A nanobody against the antitoxin HicB

The target was antitoxin HicB from an Actinomycetes bacterium: MKRRVWEATARQVGKFWYIQIEGVRGSTQGRSVKEIDVMVRDYISIMTETAPDSFDVNMQLLLPDDVAATLKRAGELRDIADTARKEAAAESRRAAKALRASGLTVRDIGAALGVSFQRAHQLVRG

The starting binder was this nanobody: QVQLVESGGGLVQVGGSLRLSCVVSGSLDDSFMIGWYRQAPGKRREMVADIIPDDFIEYAGSVKGRFTISRDNAKKTSYLQMNNVKPEDTGVYYCRLVQGGYYWGQGTQVTVSS

The predicted pose of the binder on its target:
Amino acid sequence: MKRRVWEATARQVGKFWYIQIEGVRGSTQGRSVKEIDVMVRDYISIMTETAPDSFDVNMQLLLPDDVAATLKRAGELRDIADTARKEAAAESRRAAKALRASGLTVRDIGAALGVSFQRAHQLVRG
Amino acid sequence: QVQLVESGGGLVQVGGSLRLSCVVSGSLDDSFMIGWYRQAPGKRREMVADIIPDDFIEYAGSVKGRFTISRDNAKKTSYLQMNNVKPEDTGVYYCRLVQGGYYWGQGTQVTVSS
Repeated sequence: MKRRVWEATARQVGKFWYIQIEGVRGSTQGRSVKEIDVMVRDYISIMTETAPDSFDVNMQLLLPDDVAATLKRAGELRDIADTARKEAAAESRRAAKALRASGLTVRDIGAALGVSFQRAHQLVRG
Repeated sequence: QVQLVESGGGLVQVGGSLRLSCVVSGSLDDSFMIGWYRQAPGKRREMVADIIPDDFIEYAGSVKGRFTISRDNAKKTSYLQMNNVKPEDTGVYYCRLVQGGYYWGQGTQVTVSS
């Protein structure tokens, strides 16, 4: 039988993290992320009469709504940038290959595109 | 050193009322949790009611509407008002404090008789 995984959530209240565990009624708290793990394991152990090292805990930190929204927007912007970077790399490869087909050496392609010899070589072969 | 002393347990008739008290001696942190748990013979300890930060209160479904938890910070005391008690409420009632660790009282017996 695989080890049980308990799902727990923590939110900051003052100096403490307030913690709830799915499937275990009641709650607990801790002062730091390291203390949270100890406190949660001890609570689950007490309430389920199991050894505190017999299971795993998956802790999710709950962020304030405005912080969560900001981080979500940052993630979306990173995804857009990653896509744009990939598209730019594809166009650079296309340009390098066109210059190679026109007879330029890889070294001259690097100079023309403003990249290293090694990078120009990668672009021609990609 | 922190100690918890429960009192107010005893015999109560079905449908009756009983008020439990938990007095904390020693230092309380700025943010702490205090609540009530119970254990019937041969059963696991279960949460009855907890007061959490910002005075949000959680009750076990089996006692919601019948029991009321409260606290008096000046007296360092938590109360559990038990109304309309049922036979299944019989057990040892423990006060629990959470502040950097767990503190449990010795328990007070509540016996519900018909």

The site on HicB combined strands carrying Phe16, Tyr18, Thr28 and Gln29, a loop from Arg25 to Ser27, and a helical stretch presenting Met39, Asp42 and Tyr43. It also included the positively charged Lys15 and Arg31. Numbering is sequential along each chain and follows no antibody scheme. All structures and binding effects here were predicted by a model, and none was measured. Each trial was built on the reference, the best design up to that point, and compared with it.

Trial 1, D29F+E58Q+G100N+Y102L, ranked lower than the starting design. Binder Asp29 in CDR1 had formed a salt bridge with target Arg31, while Tyr102 in CDR3 had hydrogen-bonded to target Thr28 and lain against the helix. Phenylalanine and leucine side chains cannot make those polar bonds, but the variant could not be placed reliably, so the cause remained uncertain.

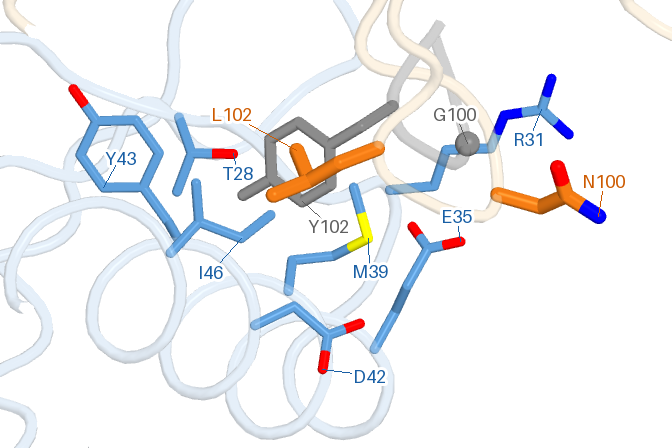
Y102L and G100N near target Thr28, Met39, Asp42 and Tyr43, with old side chains gray, new ones orange and target residues blue. The close-ups each come from a single predicted structure, whose polar contacts are dashed; a bond that most other predictions lack is treated as absent in the text.

In trial 2, D29E+M33Y+G100N reduced predicted binding. Binder Met33 in CDR1 had rested against target Tyr18 and Ser27 through Gln29, and Gly100 in CDR3 had grazed target Arg31, Glu35 and Met39. No dependable model of the complex emerged to show what the new side chains did.

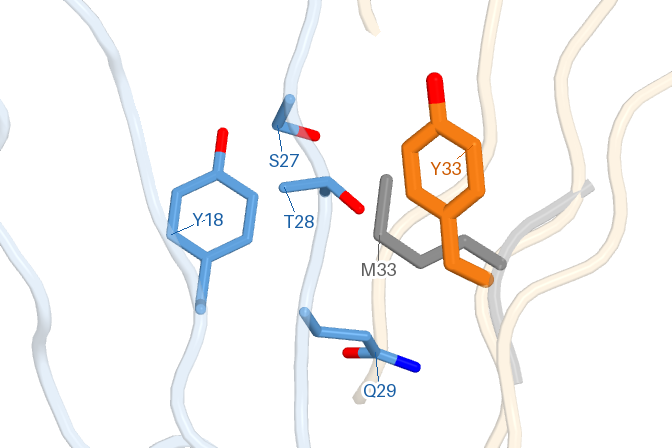
M33Y beside target Tyr18, Ser27, Thr28 and Gln29.

Trial 3, D29E+M33Y+F56R+Y102N, ranked higher and became the reference. Binder Glu29 kept the salt bridge, and Tyr33 packed much as methionine had while adding hydrogen bonds to target Ser27 and the backbone of Ser27 and Thr28. Binder Asn102 traded tyrosine's packing for a hydrogen bond to target Asp42. These bonds may have outweighed placing Arg56, in CDR2, near the like charge of target Arg11. Since trial 2 shared the first two replacements, the difference between them lay at positions 56, 100 and 102.

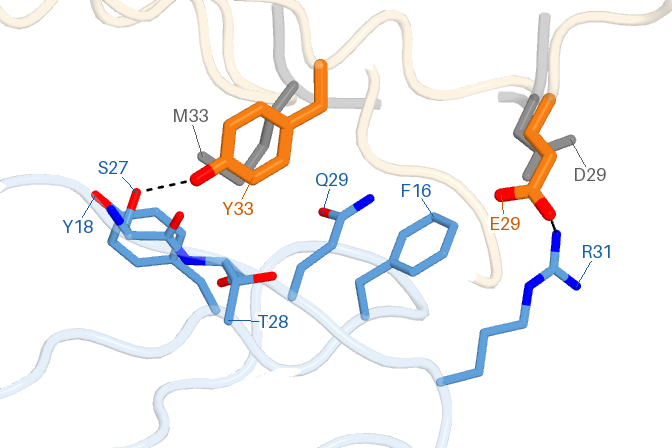
M33Y and D29E with target Tyr18, Ser27, Thr28 and Arg31.

With S31D+Y33E+R56F in trial 4, predicted affinity was far lower. Binder Ser31 had touched target Phe16, and Tyr33 had supplied both packing and hydrogen bonds. The binding geometry was unresolved, though a charged glutamate plausibly suited the ring's place poorly.

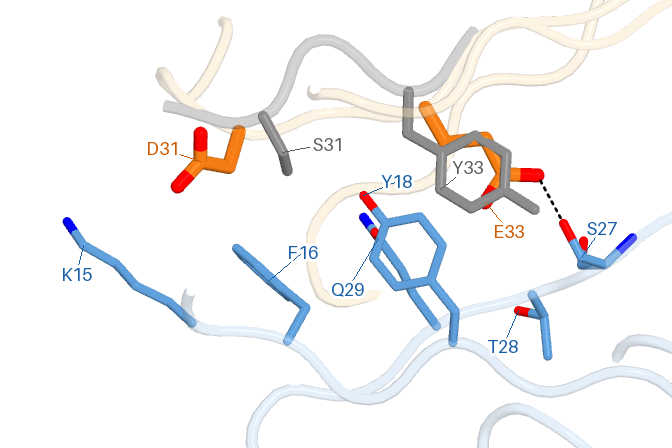
Y33E and S31D near target Phe16, Tyr18 and Ser27.

Trial 5, Y33H+P53N+R96N+G100K, ranked far lower. Along with binder Tyr33 it removed Arg96 in CDR3, which had bonded to the backbone of target Ser27 and leaned on Tyr43. The shorter histidine and asparagine may not have reached these partners, but there was no trustworthy structure to check.

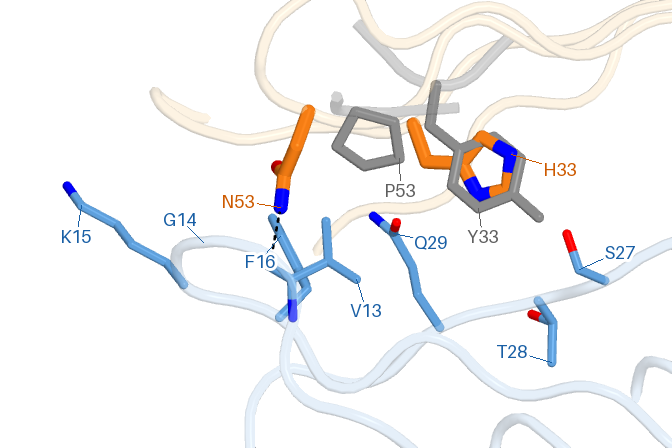
Y33H and P53N with target Val13, Phe16, Ser27 and Gln29.

In trial 6, D30E+S31Y+Y33L+D50H was expected to hurt binding. Binder Tyr31 spread over target Gly14 through Phe16, and His50 in CDR2 met target Gly26. However, binder position 30 lost its salt bridge to target Lys15, and Leu33 only brushed the surface that tyrosine had bonded to. The added packing apparently did not repay those losses.

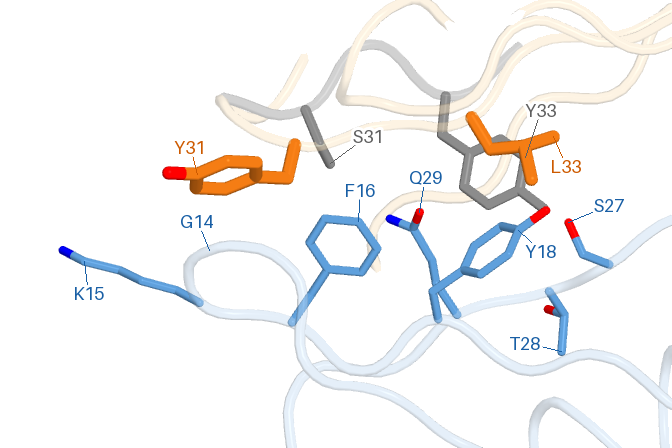
Y33L and S31Y beside target Lys15, Phe16, Tyr18 and Ser27.

Predicted binding improved with S31T+F32I+D54P in trial 7, and all three were carried forward. Binder Ser31 had contacted target Phe16, and Asp54 in CDR2 had contacted target Val13, yet none of the new residues engaged HicB consistently. The contacts did not explain the gain, although branched side chains and proline might have steadied the loops.

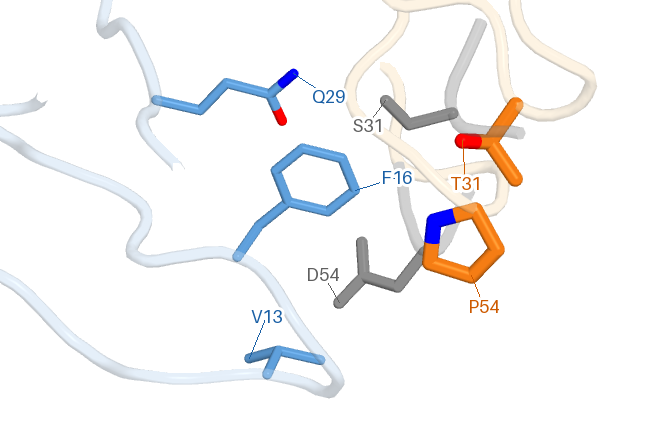
S31T and D54P near target Val13, Phe16 and Gln29.

Trial 8, E29L+D50K+R96G+G100D, ranked far below the new reference. It removed the binder's acidic partner for target Arg31 and the arginine spanning target Ser27 and Tyr43. It also reversed a charge beside target Gly26. Any of these could have mattered, and the variant had no reliable placement.

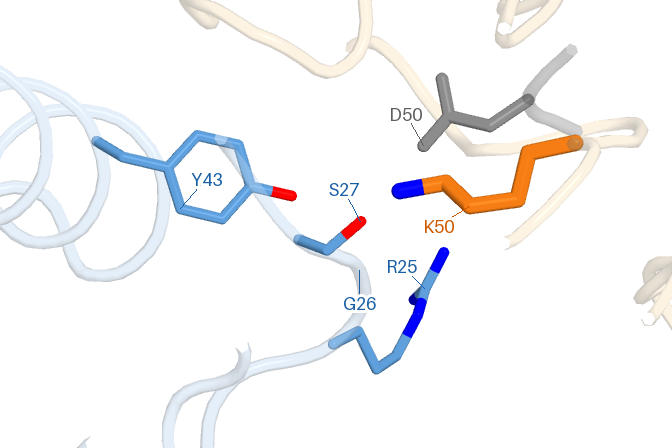
D50K with target Arg25, Gly26, Ser27 and Tyr43.

In trial 9, I52S+E58V+G101N sharply reduced predicted binding. Binder Ile52 in CDR2 had lain against target Tyr18, and serine lost that contact. The unchanged binder Tyr33 also lost its contact with that ring and some hydrogen bonding, suggesting that isoleucine had helped hold this patch together. Binder positions 58 and 101 had little contact before or after.

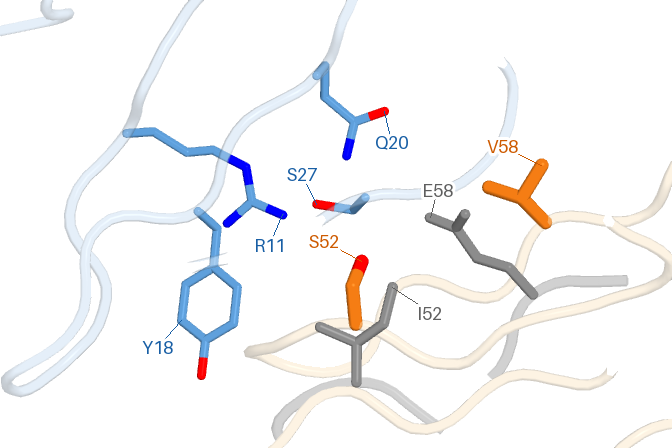
I52S and E58V near target Tyr18, Gln20 and Ser27.

Predicted affinity was much lower for Y33F+E58R+G101Y in trial 10. Binder Phe33 still covered target Ser27 through Gln29, but it lost tyrosine's hydrogen bonds and the contact with target Tyr18. Binder Arg58 gained a bond to target Ser27, while Tyr101 only skimmed target Met39. The missing hydroxyl was a plausible cause, as was the loss of a flexible glycine in CDR3.

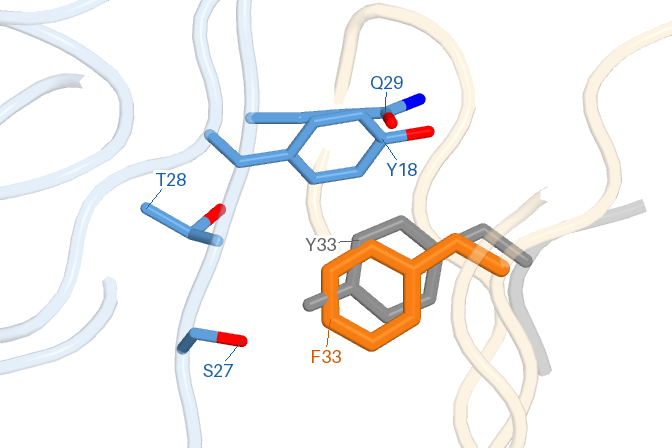
Y33F beside target Tyr18, Ser27, Thr28 and Gln29.

Trial 11, Y33W+G100K, ranked lower. Binder Trp33 preserved the aromatic packing without tyrosine's hydrogen bonds. Lys100 brought a positive charge against target Arg31, and binder Val98 lost its backbone bond to target Gln29. Both charge repulsion and the missing bonds may have contributed.

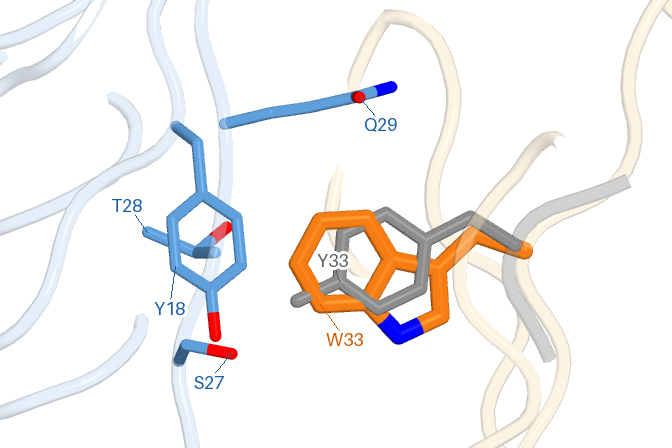
Y33W with target Tyr18, Ser27, Thr28 and Gln29.

In trial 12, E29Q+G101L was expected to hurt binding badly. Glutamine kept the shape of binder Glu29 but lacked the charge that had paired with target Arg31. Leucine added bulk where binder Gly101 had lightly met target Met39. The complex could not be modelled with confidence, and the two effects could not be separated.

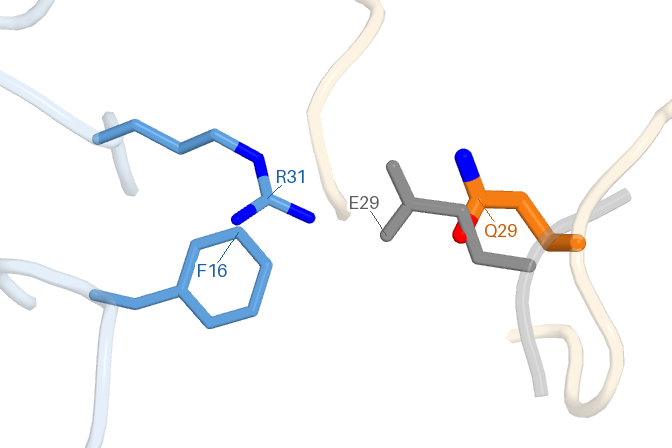
E29Q, laid onto the earlier design's pose, near target Phe16 and Arg31.

Trial 13, E29D+Y33E+N102D, greatly reduced predicted binding. Besides losing the Tyr33 ring, the binder exchanged the Asn102 amide, which had bonded to target Asp42, for an acid. Repulsion between the carboxylates was a reasonable inference, though the variant's position on HicB was uncertain.

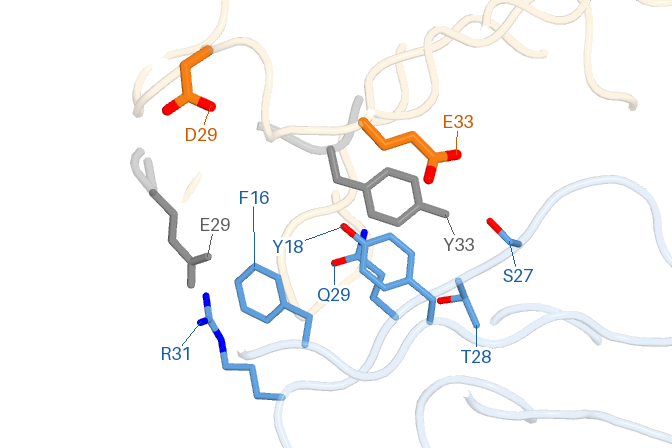
Y33E and E29D beside target Tyr18, Ser27, Thr28 and Arg31.

With T31S+Y33M+P54D+R56I, trial 14 ranked lower. Binder Ser31 regained its contact with target Phe16 and its backbone bond to Gln29, but Met33 offered packing without hydrogen bonds. This fitted a preference for tyrosine, although part of trial 7 was undone as well.

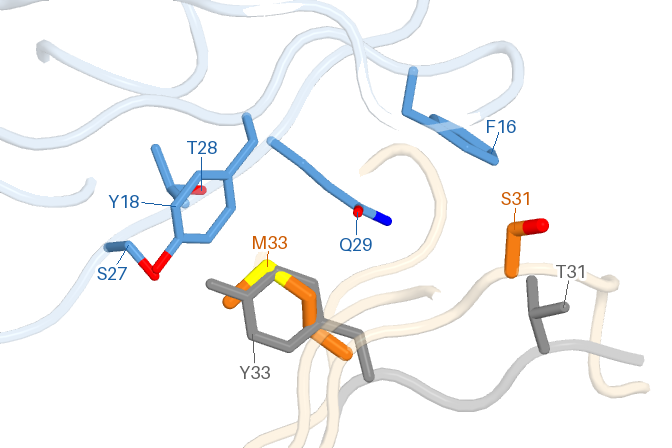
Y33M and T31S near target Phe16, Tyr18, Ser27 and Gln29.

In trial 15, G101F+N102Y gave far lower predicted affinity. Binder Asn102 had bonded to target Thr28, Asp42 and the Met39 backbone, and no convincing arrangement was found for the variant. Tyrosine had fitted here in the starting design, so suspicion fell on binder Phe101 or on having two bulky neighbours together.

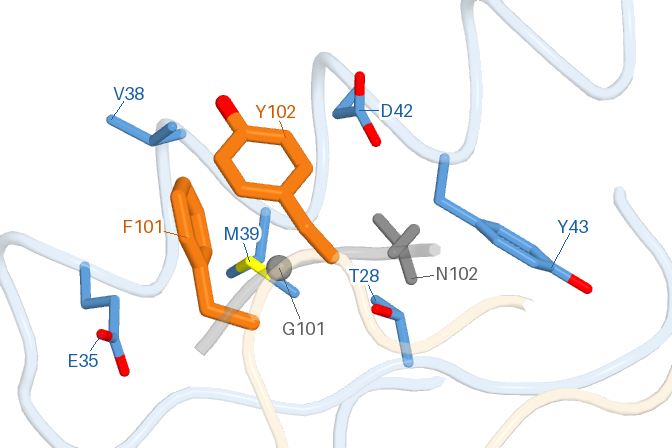
N102Y and G101F with target Thr28, Met39, Asp42 and Tyr43.

Trial 16, E58D+N102H, improved predicted binding and was kept. Binder His102 retained hydrogen bonds to target Thr28 and Asp42, gave up the backbone bond, and added packing against Met39, Asp42 and Tyr43. Its ring seemed to combine asparagine's polarity with tyrosine's packing. Binder Asp58 made no lasting contact, so histidine was the likelier contributor, though it was not tested alone.

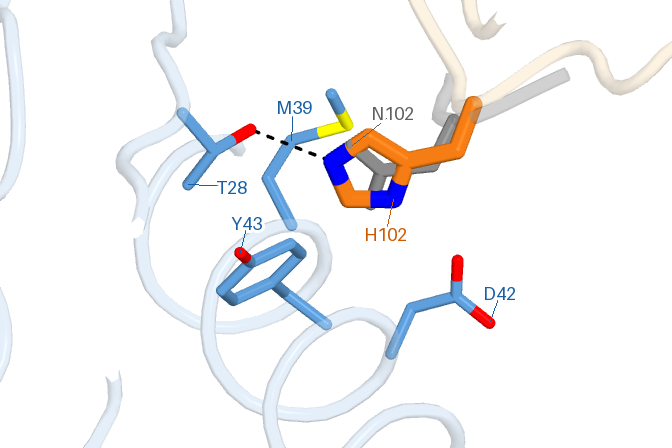
N102H beside target Thr28, Met39, Asp42 and Tyr43.

The best design came from trial 16. It carried D29E+S31T+F32I+M33Y+D54P+F56R+E58D+Y102H, ranked far higher than the start and had a confidently predicted interface: QVQLVESGGGLVQVGGSLRLSCVVSGSLEDTIYIGWYRQAPGKRREMVADIIPPDRIDYAGSVKGRFTISRDNAKKTSYLQMNNVKPEDTGVYYCRLVQGGHYWGQGTQVTVSS

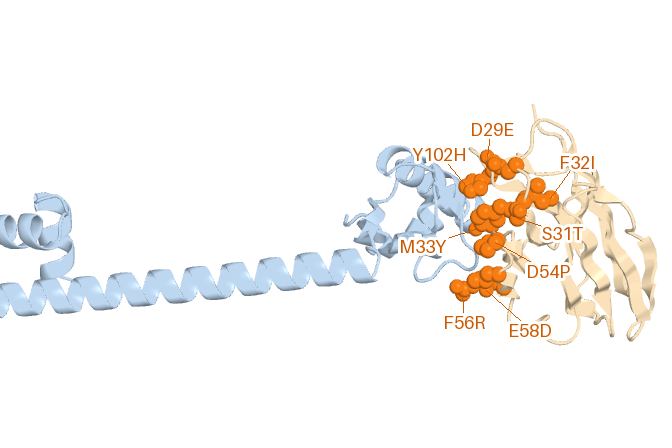
The final complex, with the target pale blue, the binder pale orange and side chains that differ from the start as orange spheres.

The predictions favored rings that both packed and hydrogen-bonded: binder Tyr33 against target Tyr18 and Ser27 through Gln29, and binder His102 between target Thr28 and the helix. They also favored an acid at binder position 29, where glutamate finally paired with target Lys15 and Arg31, a hydrophobic residue at 52 against target Tyr18, and the long reach of binder Arg96. Unchanged framework residues completed the interface, with binder Tyr37, Arg44, Arg45 and Trp104 along target Tyr43 and Ile46 through Glu49, and binder Met47 on target Arg25 and Gly26.

Designs ranked lower whenever they replaced binder Tyr33, Ile52 or Arg96, removed the charge at 29, put leucine or aspartate at 102, or added a side chain at Gly100 or Gly101. Those replacements always came with others, so their individual costs were inferred. On that evidence, the predictions favored keeping both CDR3 glycines and avoiding positive charge beside target Arg31 or negative charge beside target Asp42.